# Side-chain swaps in an antibody against a GIY-YIG protein

The target is a GIY-YIG domain-containing protein from Bacillota: MRIFFFLGASGLFYVYIVECKDGTLYTGWTVDIEKRLTAHNRGKGAKYTRSRFPVVLKYLEQVASKPEAFQREYSIKQLTREQKYQLIAQSKSDQLT

The starting antibody Fv, numbered sequentially along each chain: VH: EVQLVQSGAEVKKPGSSVKVSCKASGYTFTDYIISWVRQAPGQGLEWMGEIYPGYDATFYAQKFQGRVTITADESTSTAYMELSSLRSEDTAVYYCAREDSWDNYPFDYWGQGTLVTVSS VL: NFMLTQPHSVSESPGKTVTISCTRSSGKIPIPLVQWYQQRPGSAPTTVIYRGNERLSGVPDRFSGSIDSSSNSASLTISGLKTEDEADYYCQSLDDSVNTEVFGGGTKLTVL

This is the structural model for those sequences.
Amino acid sequence: MRIFFFLGASGLFYVYIVECKDGTLYTGWTVDIEKRLTAHNRGKGAKYTRSRFPVVLKYLEQVASKPEAFQREYSIKQLTREQKYQLIAQSKSDQLT
Amino acid sequence: EVQLVQSGAEVKKPGSSVKVSCKASGYTFTDYIISWVRQAPGQGLEWMGEIYPGYDATFYAQKFQGRVTITADESTSTAYMELSSLRSEDTAVYYCAREDSWDNYPFDYWGQGTLVTVSS
Amino acid sequence: NFMLTQPHSVSESPGKTVTISCTRSSGKIPIPLVQWYQQRPGSAPTTVIYRGNERLSGVPDRFSGSIDSSSNSASLTISGLKTEDEADYYCQSLDDSVNTEVFGGGTKLTVL
Repeated sequence: MRIFFFLGASGLFYVYIVECKDGTLYTGWTVDIEKRLTAHNRGKGAKYTRSRFPVVLKYLEQVASKPEAFQREYSIKQLTREQKYQLIAQSKSDQLT
Repeated sequence: EVQLVQSGAEVKKPGSSVKVSCKASGYTFTDYIISWVRQAPGQGLEWMGEIYPGYDATFYAQKFQGRVTITADESTSTAYMELSSLRSEDTAVYYCAREDSWDNYPFDYWGQGTLVTVSS
Repeated sequence: NFMLTQPHSVSESPGKTVTISCTRSSGKIPIPLVQWYQQRPGSAPTTVIYRGNERLSGVPDRFSGSIDSSSNSASLTISGLKTEDEADYYCQSLDDSVNTEVFGGGTKLTVL
């Protein structure tokens, strides 16, 4: 996996939202969403999600840089639960167009 | 419990290369970013680059692009920084530091530093 | 590329308050992307403030951080100064254009 993946992961950053087992939402960033979700679901993720796995991916956004990922993650973390679900709903509409 | 243990001090000639190791313990190595930061004598901190272990995804400061190579060995939980074409201006203490991309505690643990002296 | 400008040195008496500034030379200072490090002589740096205003666990509450977007700067404030606070202090942020970390030039705090 590591050898093949490095060809596809160069320079790409992702910001995401997962829904935890207890129905709460967690926002994060990563360079590899599949590996990140696997770590969440093995109980090896963030402090918040380690007691709340499994998690389900609800939102994924690609950004061009680490600072952009940090700023976007911060911005999303400031949203209310309702606003986060509005963001999730809009992203599914955009994917369909 | 979390530790970053670096290789020992080195004395190098101009034009040669140095490879500094940073062995991580007390956590899951592939879950954290390792950054390299140097400090010349009497000077400030200067970021060199970083690696996300397990993906071989690296990012370098513009100043060091083409001279620095950062690698990681998952099987030994060890990161490496290699700096080539050494000059006297590269004399510095080289630190590795862990960045927490999960809970966003940047540089929460630092290695002890490795003095690299470049002299003719 | 941008620079983070800090005063070269500051000094103040024990028990007093000092503020160390960190000003970004170009572009907007990114509110969640400013950290502060303390480095005592002969030691590796340690994190005191992250994300502009959050203390790392174990850091005394007399250390505080703030960001002022109108002056494009971040600040580290240390109240109730103690002699053990004598150290070099660095701000740090990410360069939003090239995914690089940028440190300020450092500020030497002397407690007289």

All structures and changes in binding described here are computed predictions, and none has been checked by measurement.

## CDR-H2 and the partners of target Lys66

The first trial, heavy-chain Tyr52Lys + Phe59Leu, gives a poorer predicted binder than the start. In CDR-H2, Tyr52 rests against target Val31 and Phe59 against target Phe13. The variant cannot be placed reliably, but losing both aromatic rings probably leaves these nonpolar residues less well covered.

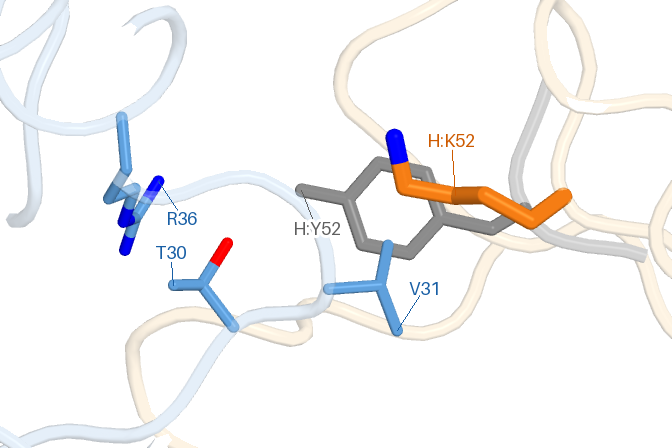
Heavy-chain Tyr52Lys near target Thr30, Val31 and Arg36, with the old side chain gray, the new one orange and the target's residues blue. These views use one predicted model apiece and draw its polar contacts as dashes; the description keeps to bonds found in a majority of the models.

With light-chain Glu101Tyr, computed binding goes up, and this variant becomes the running best. The CDR-L3 position trades a salt bridge to target Lys66 for a hydrogen bond. That lysine already pairs with heavy-chain Glu50 and Glu99, so a third acid may offer less than a neutral, polar ring. Elsewhere, heavy-chain Ser101 gains a backbone hydrogen bond to target Arg36, while light-chain Arg51 loses its salt bridge to target Glu73.

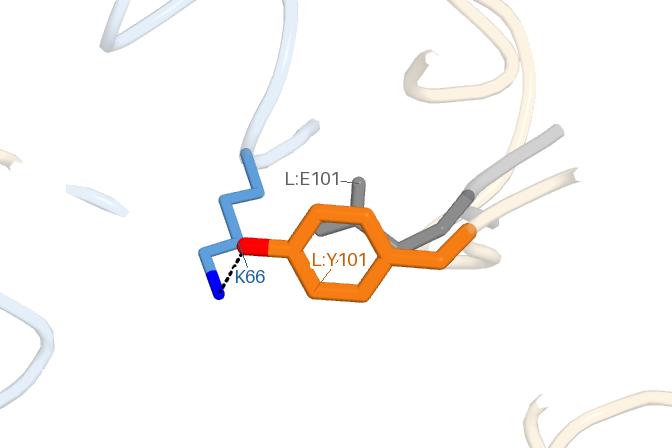
Light-chain Glu101Tyr beside target Lys66.

## CDR-H3 at target Arg36 to Ala46

Heavy-chain Pro53Val + Trp102Phe is superior by the score, and both swaps are kept. In CDR-H3, Phe102 preserves the tryptophan's backbone hydrogen bond to target Tyr26 and its packing against target Arg36, Ala39, His40, Gly45 and Ala46, so the smaller ring appears sufficient. Position 53 in CDR-H2 has no lasting contact before or after. A salt bridge also forms between heavy-chain Asp31 and target Arg42, but neither swap can take the credit alone.

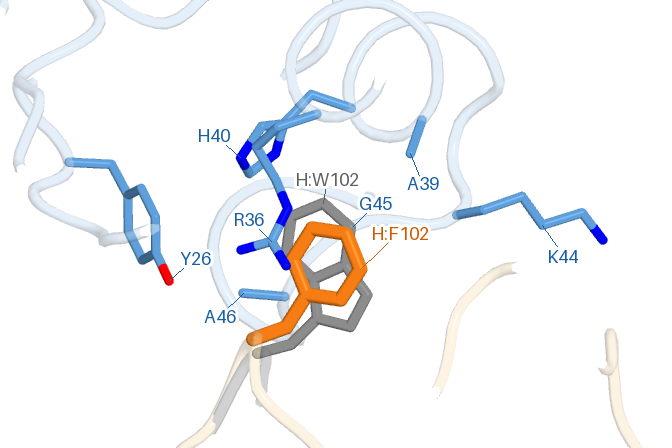
Heavy-chain Trp102Phe among target Tyr26, Arg36, Ala39, His40, Gly45 and Ala46.

## Around the helix bearing target Pro67

Light-chain Ile31Met + Leu94Lys is predicted to be severely damaging. Ile31 in CDR-L1 only grazes target Tyr74, whereas Leu94 in CDR-L3 lies against target Pro67 and Phe70. No dependable model of the variant complex emerges. The cost of burying a charge on that hydrophobic patch is a plausible cause.

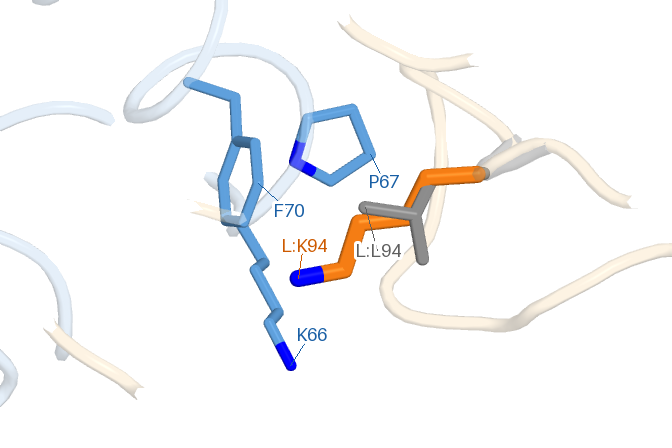
Light-chain Leu94Lys, laid onto the earlier design's pose, with target Lys66, Pro67 and Phe70.

For heavy-chain Gly54Trp + light-chain Asp96Met, the predicted effect is strongly negative. The backbone of Gly54 in CDR-H2 hydrogen-bonds to target Lys35, while Asp96 in CDR-L3 just brushes target Ser65 and Pro67. The new contacts are uncertain. Glycine allows backbone shapes that other residues resist, so tryptophan may distort the loop.

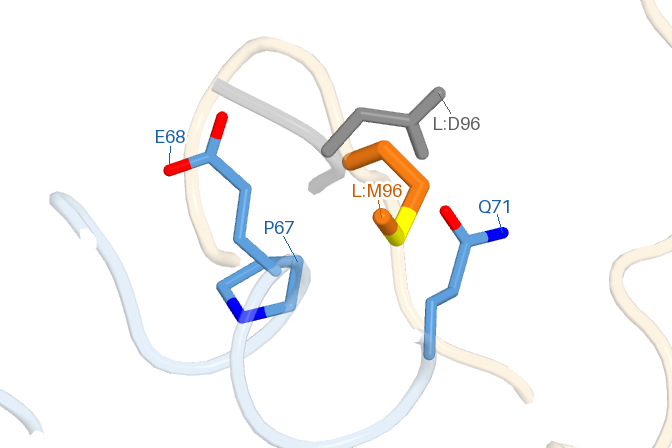
Light-chain Asp96Met near target Pro67, Glu68 and Gln71.

## Around target Trp29 and Arg36

Computed binding goes down sharply with heavy-chain Tyr52Ile + Phe102Val. In the running best, Tyr52 covers target Trp29 and Val31, and Phe102 nestles among target Arg36, Ala39 and their neighbours. The variant's placement is unresolved, but its shorter, branched side chains probably cannot span the same surfaces, even though they are hydrophobic.

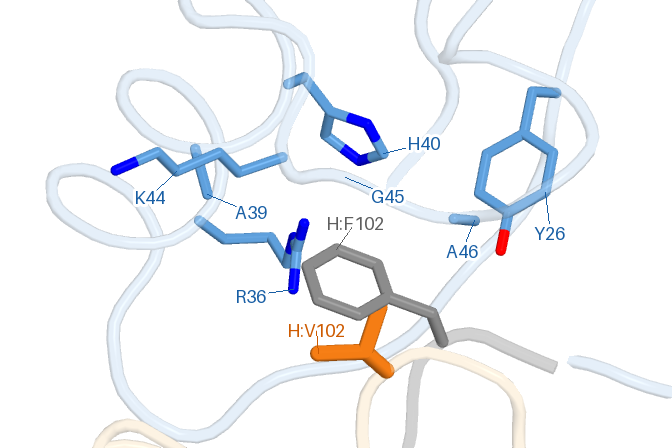
Heavy-chain Phe102Val with target Tyr26, Arg36, Ala39, His40, Gly45 and Ala46.

Heavy-chain Ser101Arg + light-chain Pro30Gln + Pro32Thr makes a much poorer predicted binder. Ser101 in CDR-H3 touches target Trp29 and hydrogen-bonds to target Arg36. Arginine keeps the first contact but replaces the bond with two positive charges close together. In CDR-L1, Gln30 turns a faint contact with target Gln71 into a hydrogen bond, and Thr32 stays against target Tyr74. Repulsion, or the loss of two loop-stiffening prolines, may outweigh that new bond.

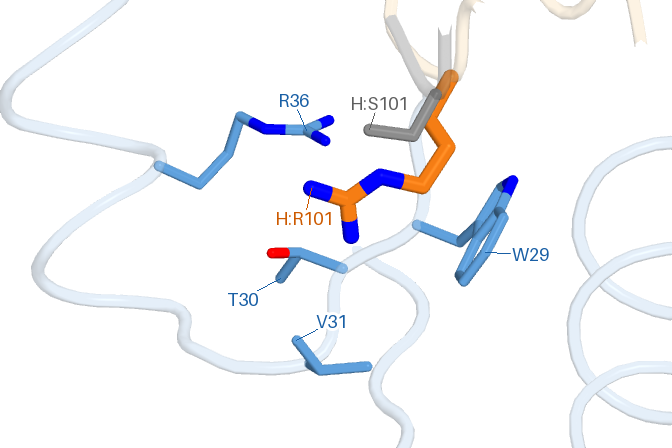
Heavy-chain Ser101Arg beside target Trp29, Thr30, Val31 and Arg36.

## CDR-H2 along target Val31 to Lys35

Heavy-chain Tyr55Asp + Ala57Ile is predicted to be highly advantageous and becomes the running best. Tyr55 lies across target Val31, Asp32 and Lys35, whereas Asp55 forms a salt bridge with the lysine, despite sitting near the like-charged Asp32. Ile57 reaches target Val31, where alanine has no stable contact. The pair seems to divide the tyrosine's job, with one residue matching the charge and the other covering the nonpolar surface. The backbone hydrogen bonding to target Lys35 also shifts from heavy-chain Gly54 to Thr30 and Val53.

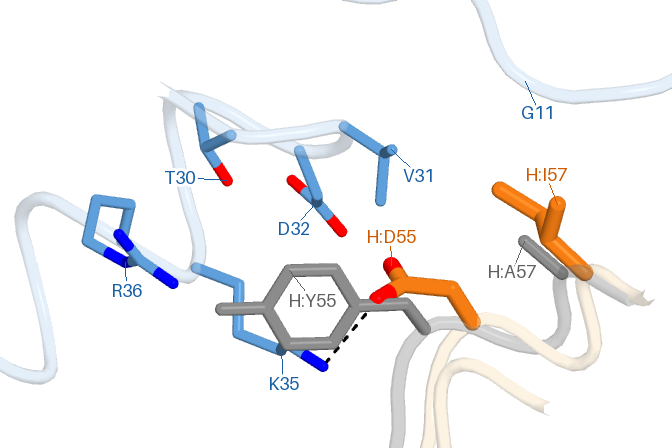
Heavy-chain Tyr55Asp + Ala57Ile near target Val31, Asp32 and Lys35.

Heavy-chain Asp55Arg + light-chain Val98Tyr leaves computed binding about level, so the running best stands. Arg55 gives up the salt bridge but hydrogen-bonds to the backbone of target Val31, and heavy-chain Asp31 now pairs with target Lys35. These gains may offset the losses, which include the contact of heavy-chain Ile57 with target Val31. In CDR-L3, Tyr98 drops the valine's marginal contact with target Pro67.

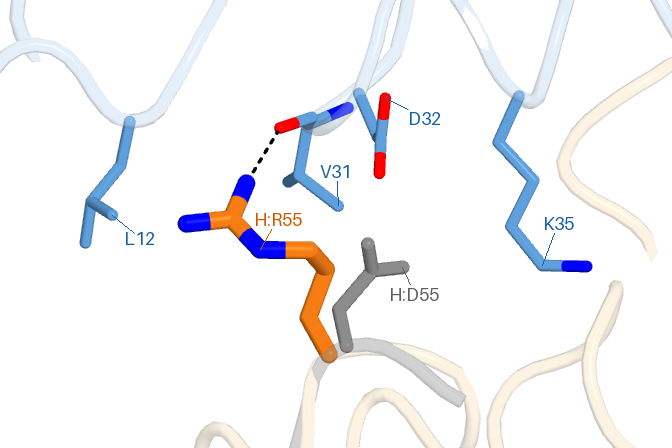
Heavy-chain Asp55Arg with target Leu12, Val31, Asp32 and Lys35.

The predicted effect of heavy-chain Val53Pro + light-chain Glu54Asn + Leu56Pro is positive, and all three swaps are carried forward. The restored proline keeps the valine's backbone hydrogen bond to target Lys35. Neither light-chain position, both in CDR-L2, holds on to the target before or after, so the contacts do not explain the gain.

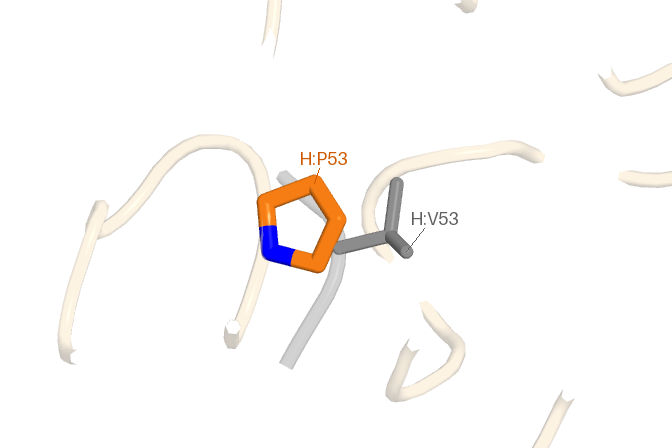
Heavy-chain Val53Pro, with no target residue near enough to be drawn.

## Contacts with target Lys35, Lys47 and Lys66

Heavy-chain Thr30Tyr + Asp103Lys is far inferior by the score. Thr30 in CDR-H1 bonds through its backbone to target Lys35. Asp103 in CDR-H3 sits against target Ala46 and hydrogen-bonds to the backbone of target Lys47. The variant has no trustworthy pose, but a lysine side chain cannot accept a hydrogen bond as aspartate does, which may contribute.

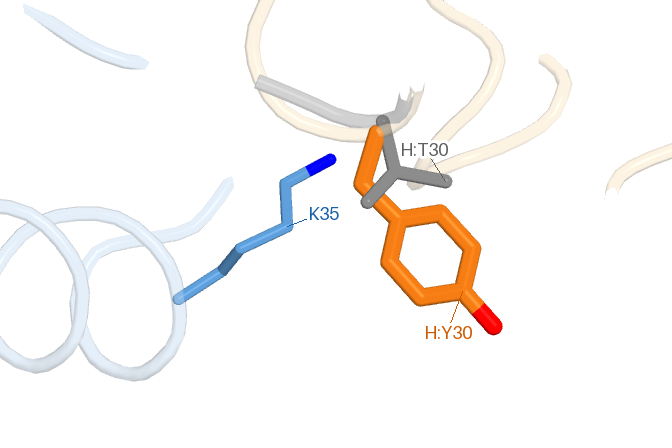
Heavy-chain Thr30Tyr, laid onto the earlier design's pose, beside target Lys35.

Computed binding goes down with heavy-chain Asp55Arg + light-chain Asn99Trp. In CDR-L3, Asn99 touches only target Lys66, while tryptophan also reaches target Phe13, Ser65 and Pro67. Arg55 again exchanges its salt bridge for a bond to the backbone of target Val31, and heavy-chain Thr30 and Pro53 lose their backbone bonds to target Lys35. Either swap could be responsible, and broader contact does not guarantee a better prediction.

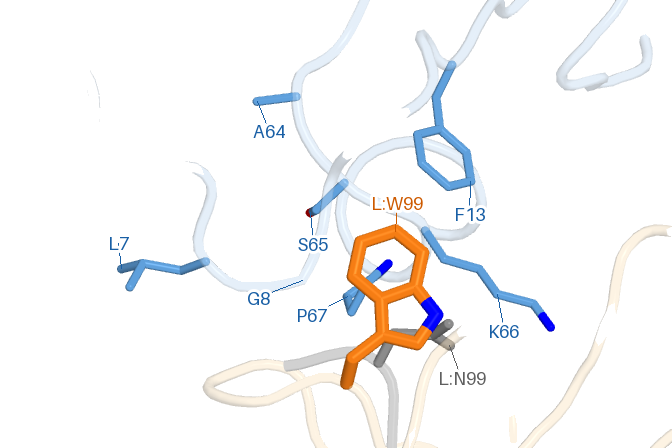
Light-chain Asn99Trp among target Phe13, Ser65, Lys66 and Pro67.

## The heavy-chain loops and neighbouring CDR-L3

On its own, heavy-chain Tyr52Val yields a poorer predicted binder. Valine still meets target Val31 but no longer reaches target Trp29. This single swap suggests that the tyrosine's reach matters, which fits the earlier trials containing lysine or isoleucine here.

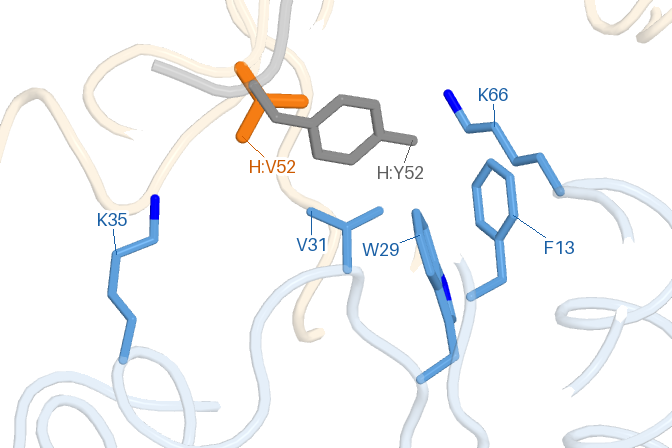
Heavy-chain Tyr52Val near target Phe13, Trp29 and Val31.

Heavy-chain Thr30Gln + Asp103Met is predicted to be very damaging. Without a reliable pose, the fate of the hydrogen bonds to target Lys35 and Lys47 is unknown, though methionine is a poor substitute for aspartate as an acceptor. Both trials at these positions change them together, so their effects cannot be separated.

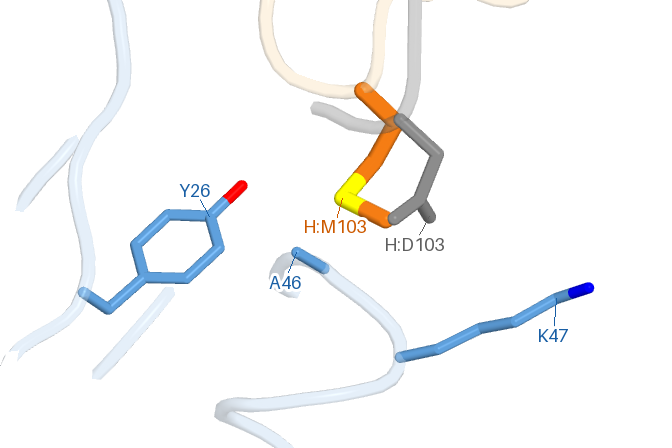
Heavy-chain Asp103Met, laid onto the earlier design's pose, with target Tyr26, Ala46 and Lys47.

Heavy-chain Ile57Thr + Ser101Thr + light-chain Asn99Glu has a large negative predicted effect. The original residues meet target Val31, target Trp29 and Arg36, and target Lys66, respectively, and the new contacts cannot be assigned. Thr57 may cover less nonpolar surface, Thr101 may crowd its site, and Glu99 may add a surplus acid near the lysine.

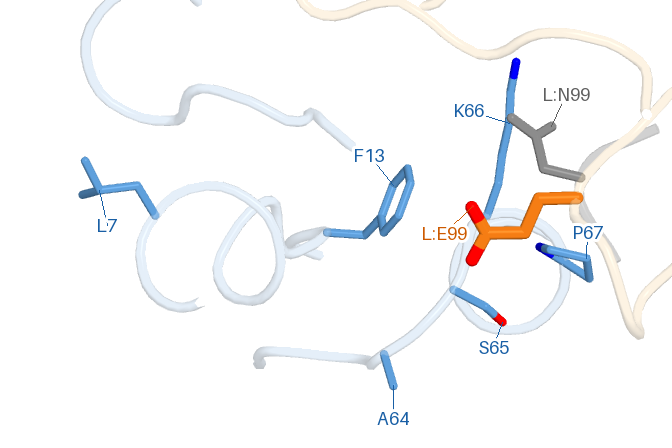
Light-chain Asn99Glu near target Phe13, Ser65, Lys66 and Pro67.

## The whole interface

The overall best design is a far better predicted binder than the start and has a confidently modelled interface. It carries heavy-chain Tyr55Asp + Ala57Ile + Trp102Phe and light-chain Glu54Asn + Leu56Pro + Glu101Tyr.

Its sequence: VH: EVQLVQSGAEVKKPGSSVKVSCKASGYTFTDYIISWVRQAPGQGLEWMGEIYPGDDITFYAQKFQGRVTITADESTSTAYMELSSLRSEDTAVYYCAREDSFDNYPFDYWGQGTLVTVSS VL: NFMLTQPHSVSESPGKTVTISCTRSSGKIPIPLVQWYQQRPGSAPTTVIYRGNNRPSGVPDRFSGSIDSSSNSASLTISGLKTEDEADYYCQSLDDSVNTYVFGGGTKLTVL

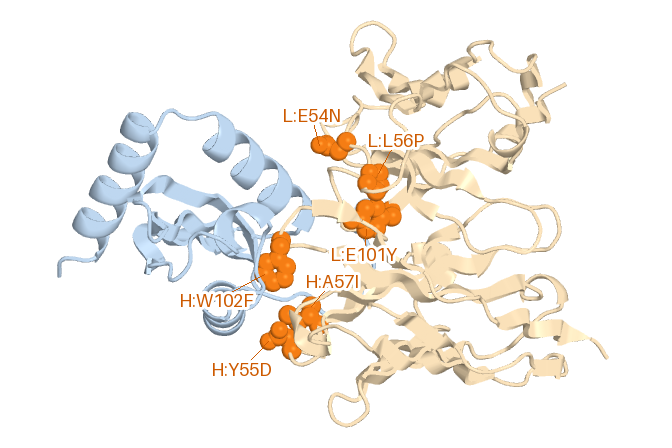
The final complex, with the target pale blue, the binder pale orange and side chains that differ from the start as orange spheres.

On the heavy chain, the predictions favor aromatic rings: Tyr52 over target Trp29 and Val31, Phe102 among target Arg36, Ala39, Gly45 and Ala46, and possibly Phe59 on target Phe13. They also favor acidic Asp55 by target Lys35 together with hydrophobic Ile57 on target Val31, although arginine at 55 is tolerated in one combination. Small polar residues in CDR-H3 supply hydrogen bonds, from Ser101 to target Arg36, Asp103 to the backbone of target Lys47, and the unvaried Asn104 to target Trp29 and Glu73.

On the light chain, they favor neutral Tyr101 at target Lys66, which heavy-chain Glu50 and Glu99 already engage. Nonpolar light-chain Pro32, Leu33 and Leu94 cover the helix bearing target Pro67, Phe70 and Tyr74.

Judging mostly from combined swaps, the predictions argue against positive charges at heavy-chain 101 or 103 and light-chain 94, bulk at heavy-chain Gly54, and aliphatic replacements for the rings at heavy-chain 52 and 102.